Designing an antibody Fv against an ABM domain-containing protein

The target is an ABM domain-containing protein from Nitrososphaeria.

Target sequence: MKKNLTHIRFVKHNRVYYQKQAKRAEAVKLLLEFFSRIEGKVKGMRGYAIMDGIEDQEYESIILTFWENKEDMDTFYKPDNKLLTDLVERLKPLFEQMPRRESYSMIEFKV

Starting Fv, numbered sequentially along each chain: VH: QVQLQESGPGLVAPSQSLSITCTVSGFTFKRYIDNWVRQPPGKGLEWLGMIQDNGKISYNSALKSRLSISKDNSKSQVFLKMNSLHTDDTARYYCARFASFKKHYWGQGTTLTVSS VL: DIVLTQSPASLSASVGETVTITCRASGNIVGFLAWYQQKQGKSPQLLVYYASKLADGVPSRFSGSGSGTQYSLKINSLQPEDFGSYYCQHSDDTSLTFGGGTKLEIK

The predicted pose of the binder on its target:
Amino acid sequence: MKKNLTHIRFVKHNRVYYQKQAKRAEAVKLLLEFFSRIEGKVKGMRGYAIMDGIEDQEYESIILTFWENKEDMDTFYKPDNKLLTDLVERLKPLFEQMPRRESYSMIEFKV
Amino acid sequence: QVQLQESGPGLVAPSQSLSITCTVSGFTFKRYIDNWVRQPPGKGLEWLGMIQDNGKISYNSALKSRLSISKDNSKSQVFLKMNSLHTDDTARYYCARFASFKKHYWGQGTTLTVSS
Amino acid sequence: DIVLTQSPASLSASVGETVTITCRASGNIVGFLAWYQQKQGKSPQLLVYYASKLADGVPSRFSGSGSGTQYSLKINSLQPEDFGSYYCQHSDDTSLTFGGGTKLEIK
């Protein structure tokens, strides 16, 4: 199924650190539920990826969100976005450290 | 057993530069953020900047033009440099390593006096 | 950037009293708030993380609460060793800020 892979111009990279493997597994479940609930309902969001770390990154995950434009991405990550802050409240007990967020411009995405 | 120790010059003249070294020992965590914090006599804590384990640096925006943070992982050292010192920069300077929300390690601090 | 407004700036209380210190954030910080105690001449010591979780070894007479933009630290039944300064603190991955501090003096 090809879901909005065109028009991806920006990516938010979220690196998350969990207390242990079981906490990471619990977080992945909450994240899958969240993204399923919001699918097609967030302006400018074109997709997401949830990746668990392997080897030396065993308690980490990366969550990417894909965006058509920077303005919609920035709006989603504002501190007053209740949709995101409610998710973070549920995830917070699972975190070992504050998530690290970085923004990127998409140069090329090829499959 | 985790120990942080600041080492600095103690007394510096105005317009000169400050260099402080934080040496970390007994630390075994993979992920952390190192912070520099200062405290003028009788005043509150002021954050200066941070450096992540991956080398990413962020500064207090009000002081950014005068600050430089770096590290040497092979020596377990973090460095703070501040240029163009004023007497207002007189303070106790701390390094602090945050390994998690509940694991915060502070040095004892080193005093800098900026005086003619 | 988040600004933390802490009150009161100073406070006098007797042993056995209960005191409350407040911290207001300029935006929703989702409970990512810590409280520190700093005794004179010493480094800051973590008391509370996640707004309400006690750090290891902290007596149960300390409690933190709050959500969104409003947070507080409560000290029940003050002891002589509780005098000193208290700071709220928030950080994300690129910034850190402290409240202005509260100096607690024991009468």

All structures and binding outcomes here are computed predictions, not measurements.

1. Heavy-chain Arg31 lies against target Tyr17, forms a salt bridge with Glu60 and hydrogen-bonds to Gln97 through its backbone. Light-chain Asn28 grazes target Pro79 and Thr85, and light-chain Gly31 grazes target Lys92. What does heavy-chain R31M do together with light-chain N28I and G31D? Prediction: Binding is greatly reduced, and the variant cannot be placed reliably on the target. Losing the salt bridge or crowding the glycine site could be responsible, but the changes are not separated. The starting design remains the template, the best design so far on which each variant is built.

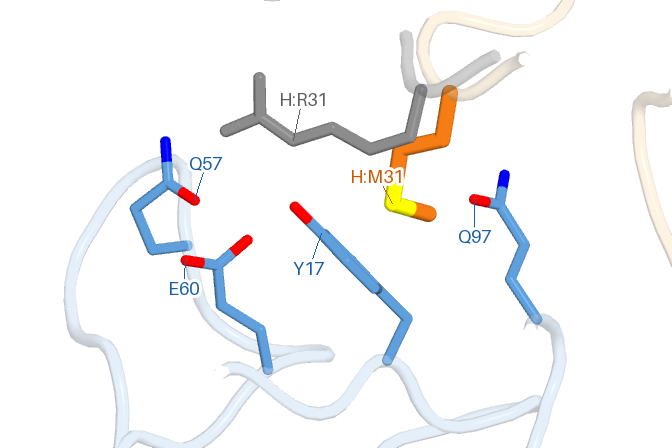
Heavy-chain R31M near target Tyr17, Gln57, Glu60 and Gln97, with the old side chain gray, the new one orange and target residues blue. These views use one predicted model apiece and draw its polar contacts as dashes; the text counts only contacts that most of the models share.

2. Target Arg100 hydrogen-bonds to the backbone of heavy-chain Tyr32 and forms a salt bridge with heavy-chain Asp53, while light-chain Asp92 only brushes target Met98. How do heavy-chain Y32R and D53S fare with light-chain D92E? Prediction: The variant comes out far behind, with no dependable bound arrangement. Removing a negative charge and adding a positive one near target Arg100 is a plausible cause.

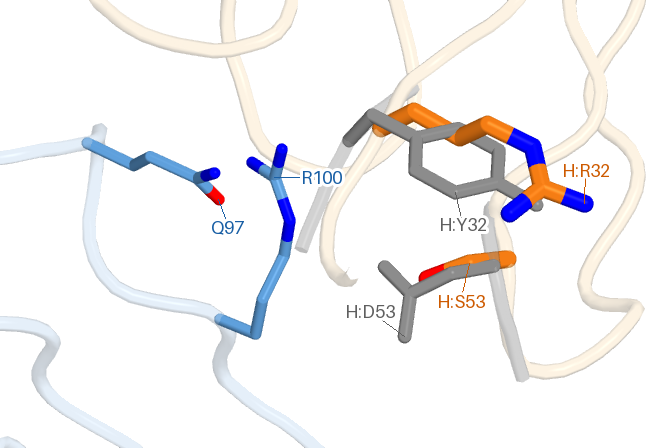
Heavy-chain Y32R and D53S beside target Gln97 and Arg100.

3. Heavy-chain Phe98 has no steady target contact. Heavy-chain Phe101 rests against target Glu96, Gln97 and Met98, sharing a backbone hydrogen bond with Glu96, and light-chain Asn28 skims target Pro79 and Thr85. What follows from heavy-chain F98M and F101I with light-chain N28L? Prediction: Binding is improved, and this variant becomes the template. Heavy-chain Ile101 keeps the backbone bond and meets target Phe95, Glu96 and Gln97. Heavy-chain Met98 grazes the target's own Met98, which heavy-chain Ile33 now contacts. Light-chain Leu28 settles against target Pro79 and Asp80, and light-chain Val30 shifts its contact to that proline. Better nonpolar fit may explain the gain, though no single change can claim it.

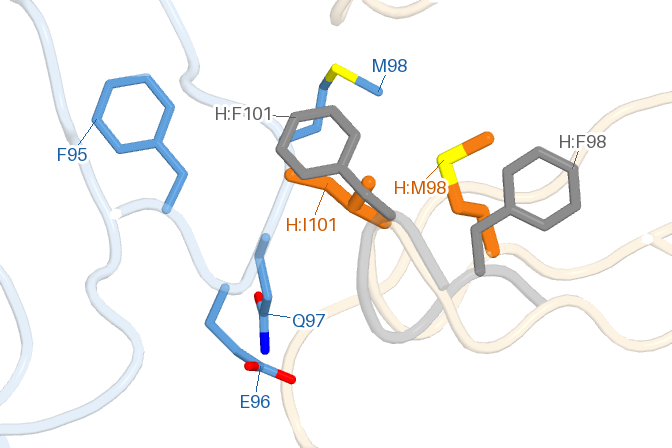
Heavy-chain F101I and F98M along target Phe95 to Met98.

4. Heavy-chain Ile33 touches target Met98, heavy-chain Lys56 forms a salt bridge with target Glu102, and light-chain Leu28 covers target Pro79 and Asp80. What happens with heavy-chain I33E and K56R plus light-chain L28N? Prediction: These changes are expected to hurt. Heavy-chain Glu33 gains a salt bridge to target Arg100, and heavy-chain Arg56 keeps the one to target Glu102 while bonding to the backbone of Arg101. Light-chain Asn28 again makes only faint contact. The added polar interactions apparently fail to repay the lost packing.

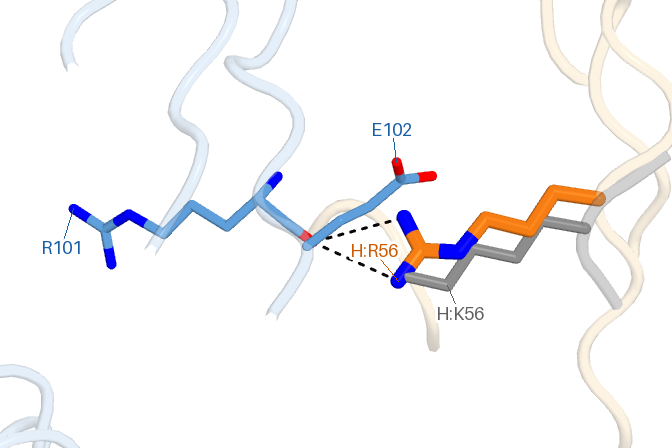
Heavy-chain K56R with target Arg101 and Glu102.

5. In the template, the backbone of light-chain Gly31 hydrogen-bonds to target Lys92. What does light-chain G31D do alone? Prediction: Computed affinity decreases sharply, and no convincing complex emerges. Although aspartate could in principle pair with lysine, there may be no room for it, or nearby target Glu89 may repel it. This change could also be enough to explain variant 1.

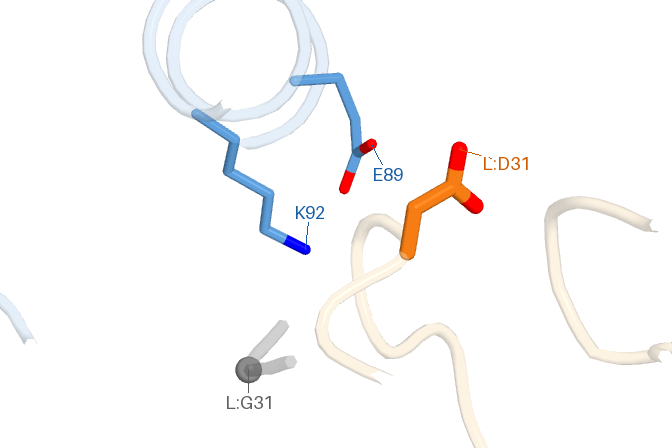
Light-chain G31D near target Glu89 and Lys92.

6. Light-chain Tyr50 leans on Lys92 and Pro93 in a helical part of the target. How does light-chain Y50I compare? Prediction: It comes out ahead and is carried into the template. The isoleucine stays against target Lys92 and gains no new partner, so the contacts do not explain the improvement. A smaller aliphatic group may simply fit more easily beside the lysine's hydrocarbon stem.

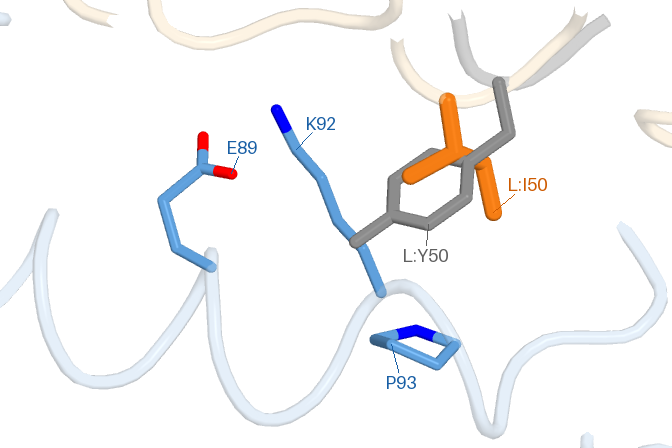
Light-chain Y50I beside target Glu89, Lys92 and Pro93.

7. Heavy-chain Asp53 forms a salt bridge with target Arg100. What is the effect of heavy-chain D53N? Prediction: Modelled binding is reduced, so aspartate stays. Asparagine is similar in size and still hydrogen-bonds to the arginine, but it is neutral. The charge itself therefore seems to matter, which agrees with variant 2.

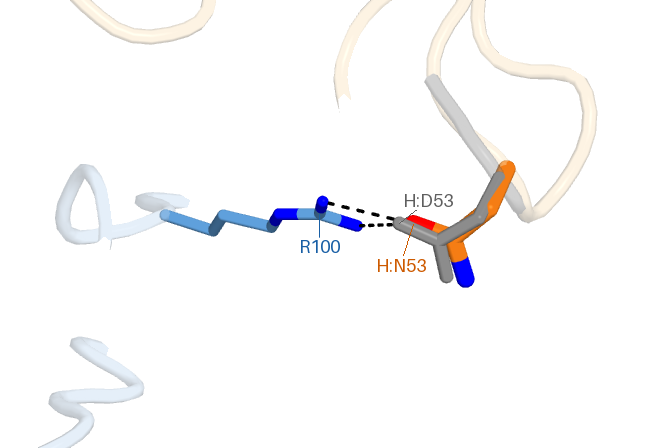
Heavy-chain D53N with target Arg100.

8. Heavy-chain Arg31 contacts target Tyr17 and Gln97 and pairs with Glu60, while heavy-chain Ile33 sits against target Met98. What do heavy-chain R31G and I33F do together? Prediction: The pair is expected to help, and both changes enter the template. Heavy-chain Phe33 spreads across target Gln97, Met98 and Arg100, and the backbones of heavy-chain Gly31 and Met98 bond to target Gln97. Heavy-chain Lys30 takes over the salt bridge to target Glu60 and also reaches the backbone of Asp56. The broad ring probably adds packing while the lysine compensates for the missing arginine, but neither change is tested alone.

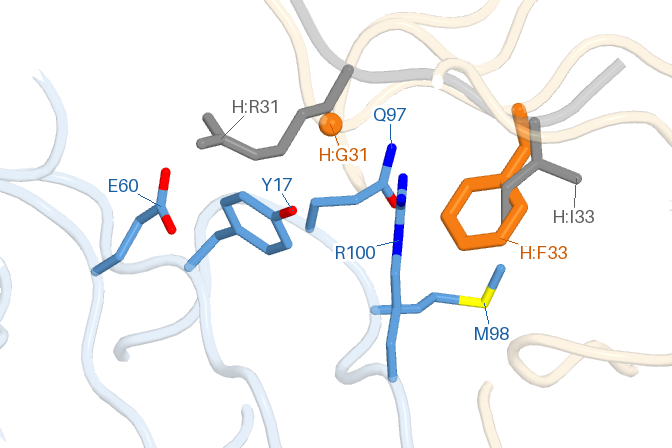
Heavy-chain R31G and I33F among target Tyr17, Glu60, Gln97, Met98 and Arg100.

9. Light-chain Ser91 sits against target Met98. How does light-chain S91I fare? Prediction: It falls behind the template. Isoleucine touches the same methionine, but hydrogen bonds from heavy-chain Lys30, Gly31 and Tyr32 are lost, with only a new one from the Lys30 backbone to target Gln97 in return. The extra bulk may shift the whole Fv, even though a nonpolar side chain is chemically suited to methionine.

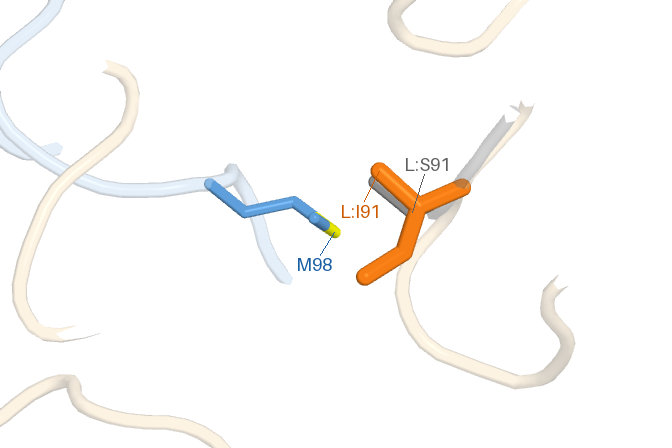
Light-chain S91I next to target Met98.

10. Heavy-chain Met98 and Ile101 make backbone hydrogen bonds to target Gln97 and Glu96, respectively. Light-chain Asp93 lies along target Pro99 and Arg100 and bonds to the backbone of Arg101. What comes of heavy-chain M98L and I101Y with light-chain D93Y? Prediction: They are expected to impair binding severely. Heavy-chain Tyr101 spans target Phe95 to Met98, but heavy-chain Leu98 has no lasting contact, and light-chain Tyr93 retains only packing with target Arg100. Heavy-chain Phe33 also leaves target Gln97 and Met98. The new rings may be displacing useful neighboring interactions.

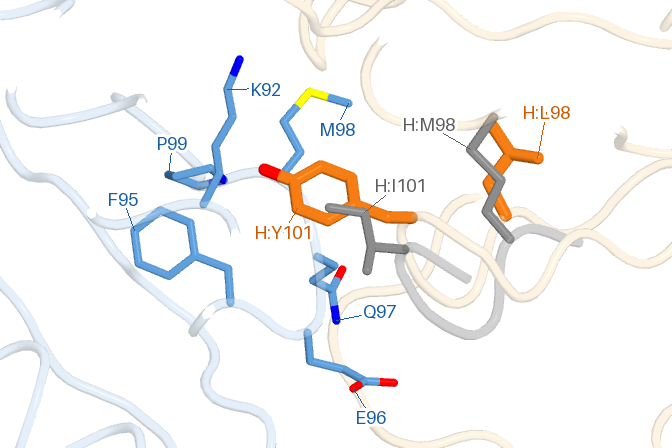
Heavy-chain I101Y and M98L near target Lys92 and Phe95 to Pro99.

11. Heavy-chain Lys30 engages target Glu60 and the backbone of Asp56, heavy-chain Lys56 pairs with target Glu102, and heavy-chain Ser100 touches target Glu96. What happens with heavy-chain K30G, K56G and S100N? Prediction: Expected affinity decreases steeply, and the Fv's position on the target becomes uncertain. Glycine cannot replace either salt bridge, which is a likely cause, although the asparagine may contribute.

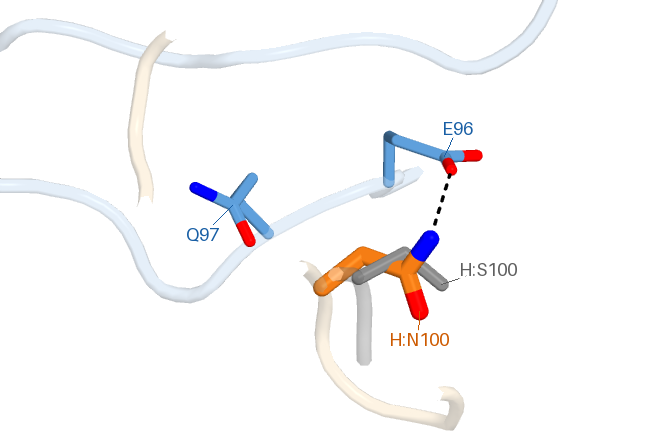
Heavy-chain S100N beside target Glu96 and Gln97.

12. Heavy-chain Ile101 rests against target Glu96 and bonds to its backbone, whereas heavy-chain His104 has no stable target partner. How do heavy-chain I101A and H104Q compare with the template? Prediction: They come out far behind. Alanine keeps the backbone bond but loses the packing. Heavy-chain Ala99 and Ser100 gain hydrogen bonds, yet heavy-chain Lys30 lets go of target Asp56 and Glu60. Alanine may be too small to seat the loop, though an indirect effect of H104Q cannot be excluded.

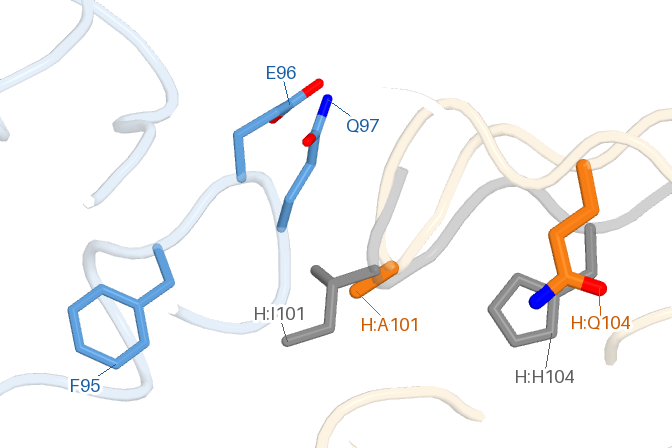
Heavy-chain I101A and H104Q with target Phe95, Glu96 and Gln97.

13. Heavy-chain Gln52 lies against target Arg100 and hydrogen-bonds to it, and light-chain Leu28 contacts target Pro79 and Asp80. What do heavy-chain Q52R and light-chain L28M bring? Prediction: Computed binding is much reduced. Heavy-chain Arg52 puts a positive charge close to target Arg100 in place of the hydrogen bond, while light-chain Met28 keeps only target Pro79. Charge repulsion seems the likelier cause, but the two effects are not separated.

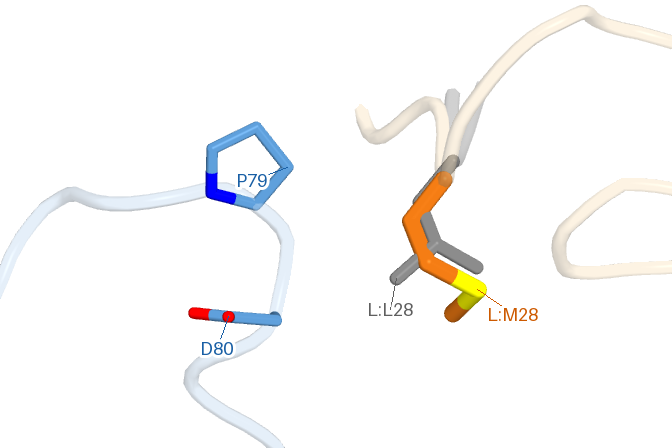
Light-chain L28M beside target Pro79 and Asp80.

14. Heavy-chain Gly31 bonds through its backbone to target Gln97, and light-chain Ile50 now touches both Lys92 and Pro93 of the target. What if heavy-chain G31R and light-chain I50Y restore the starting residues? Prediction: This is expected to hurt badly. The arginine regains target Tyr17 and Glu60, and the tyrosine bonds to the target backbone at Lys92 and Phe95. However, heavy-chain Lys30 loses target Asp56 and Glu60, and heavy-chain Tyr32 loses its bond to target Arg100. The arginine may merely compete with its neighbor for one glutamate, and variant 6 suggests that the tyrosine carries its own cost.

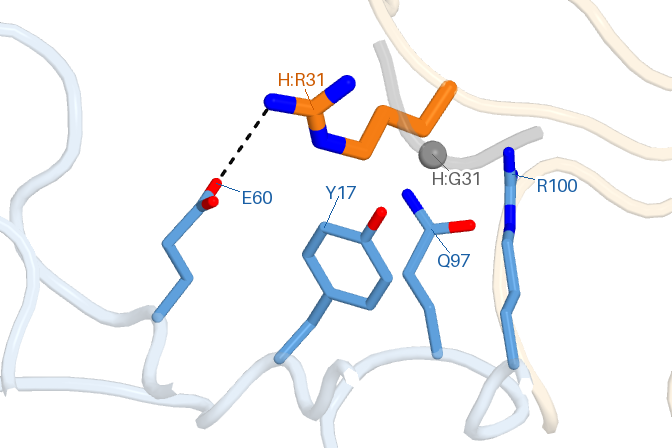
Heavy-chain G31R among target Tyr17, Glu60, Gln97 and Arg100.

15. Heavy-chain Lys30 holds target Asp56 and Glu60, light-chain Leu28 meets target Pro79 and Asp80, and light-chain Asp92 brushes target Met98. How does heavy-chain K30Y fare with light-chain L28Y and D92I? Prediction: Modelled affinity decreases. Heavy-chain Tyr30 finds no steady partner, light-chain Tyr28 contacts target Thr85 instead, and light-chain Ile92 remains peripheral. As in variant 11, losing the lysine's polar interactions may account for part of the decline.

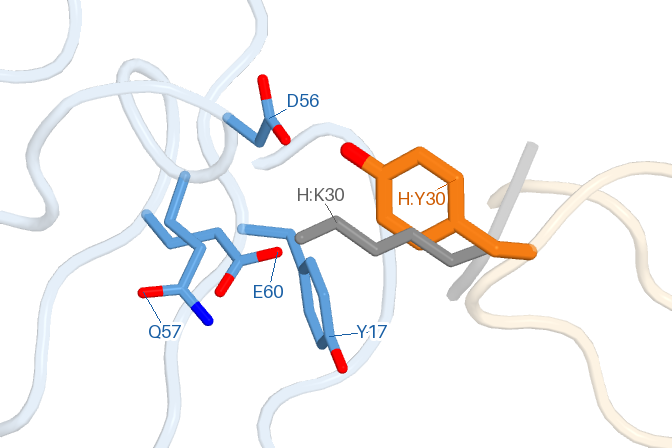
Heavy-chain K30Y near target Tyr17, Asp56, Gln57 and Glu60.

16. Heavy-chain Phe33 covers target Gln97, Met98 and Arg100. What does heavy-chain F33E do alone? Prediction: It is expected to impair binding. Glutamate forms a salt bridge with target Arg100, but the ring's packing disappears, as does the hydrogen bond from heavy-chain Gln52 to that arginine. Together with variant 4, this suggests that nonpolar coverage is worth more here than another charge pair.

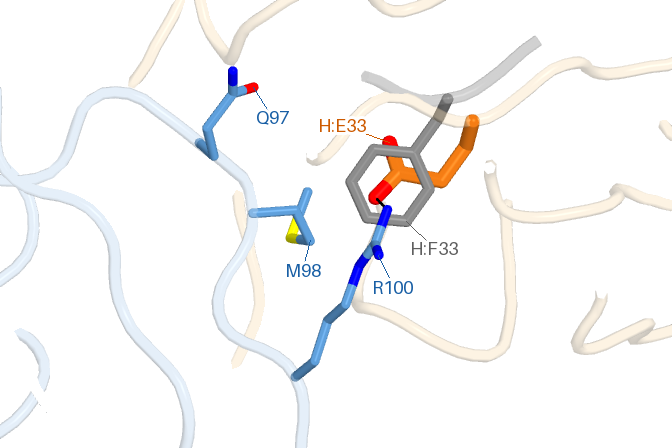
Heavy-chain F33E with target Gln97, Met98 and Arg100.

17. Heavy-chain Ile101 meets target Glu96 through both packing and a backbone hydrogen bond. What is the effect of heavy-chain I101V? Prediction: Binding is essentially unchanged, and the template keeps isoleucine. Valine preserves both interactions and also touches target Gln97, while light-chain Ile50 slips off target Pro93. Valine and isoleucine both branch next to the backbone, so they probably support the loop similarly.

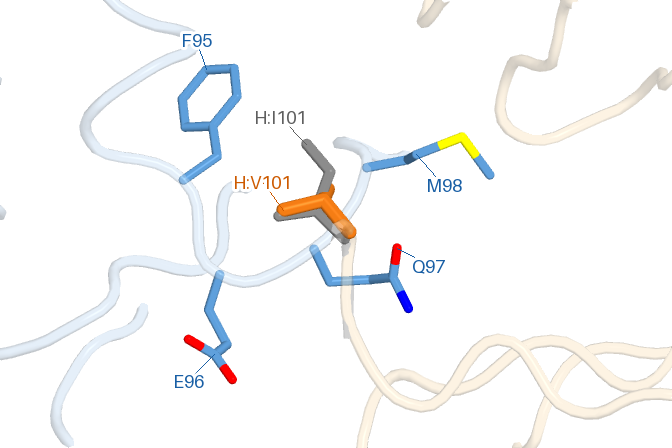
Heavy-chain I101V along target Phe95 to Met98.

18. Light-chain Ile50 rests against target Lys92 and Pro93. How does light-chain I50L compare? Prediction: The two come out about level, so the template stays as it is. Leucine keeps the lysine contact without the proline, suggesting that aliphatic contact with target Lys92 matters more than the exact branching.

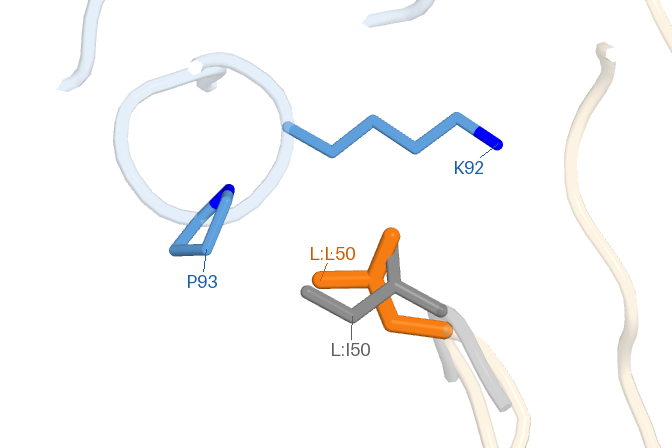
Light-chain I50L beside target Lys92 and Pro93.

The best design overall is variant 8, which comes out far ahead of the start in the prediction and has a confidently modelled interface. It carries heavy-chain R31G, I33F, F98M and F101I, with light-chain N28L and Y50I.

Final sequence: VH: QVQLQESGPGLVAPSQSLSITCTVSGFTFKGYFDNWVRQPPGKGLEWLGMIQDNGKISYNSALKSRLSISKDNSKSQVFLKMNSLHTDDTARYYCARMASIKKHYWGQGTTLTVSS VL: DIVLTQSPASLSASVGETVTITCRASGLIVGFLAWYQQKQGKSPQLLVYIASKLADGVPSRFSGSGSGTQYSLKINSLQPEDFGSYYCQHSDDTSLTFGGGTKLEIK

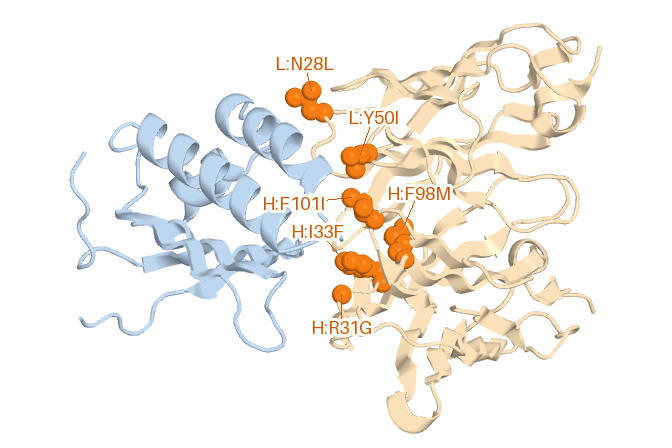
The whole final complex, with the target pale blue, the binder pale orange and side chains that differ from the start as orange spheres.

The predictions favor a binder centered on the target stretch from Phe95 to Glu102. Target Arg100 is best served by a negative charge at heavy-chain 53, a neutral hydrogen-bonding side chain at heavy-chain 52, and an aromatic ring at heavy-chain 33 that also covers target Gln97 and Met98. Isoleucine or valine suits heavy-chain 101, whose backbone pairs with target Glu96. Lysines at heavy-chain 30 and 56 meet target Glu60 and Glu102, while glycine at heavy-chain 31 and methionine at heavy-chain 98 offer backbone bonds to target Gln97.

On the light chain, the favored residues are leucine at 28 against target Pro79 and Asp80, and glycine at 31 with isoleucine or leucine at 50 beside target Lys92. Light-chain Phe32, Ser91 and Asp93 complete the surface around target Met98 and Pro99. Several preferences on both chains rest on combined changes and are correspondingly less certain.

The predictions disfavor positive charge near target Arg100, removal of the paired lysines, aspartate at light-chain 31 and added bulk at light-chain 91. They also argue against giving up good packing to gain an extra salt bridge.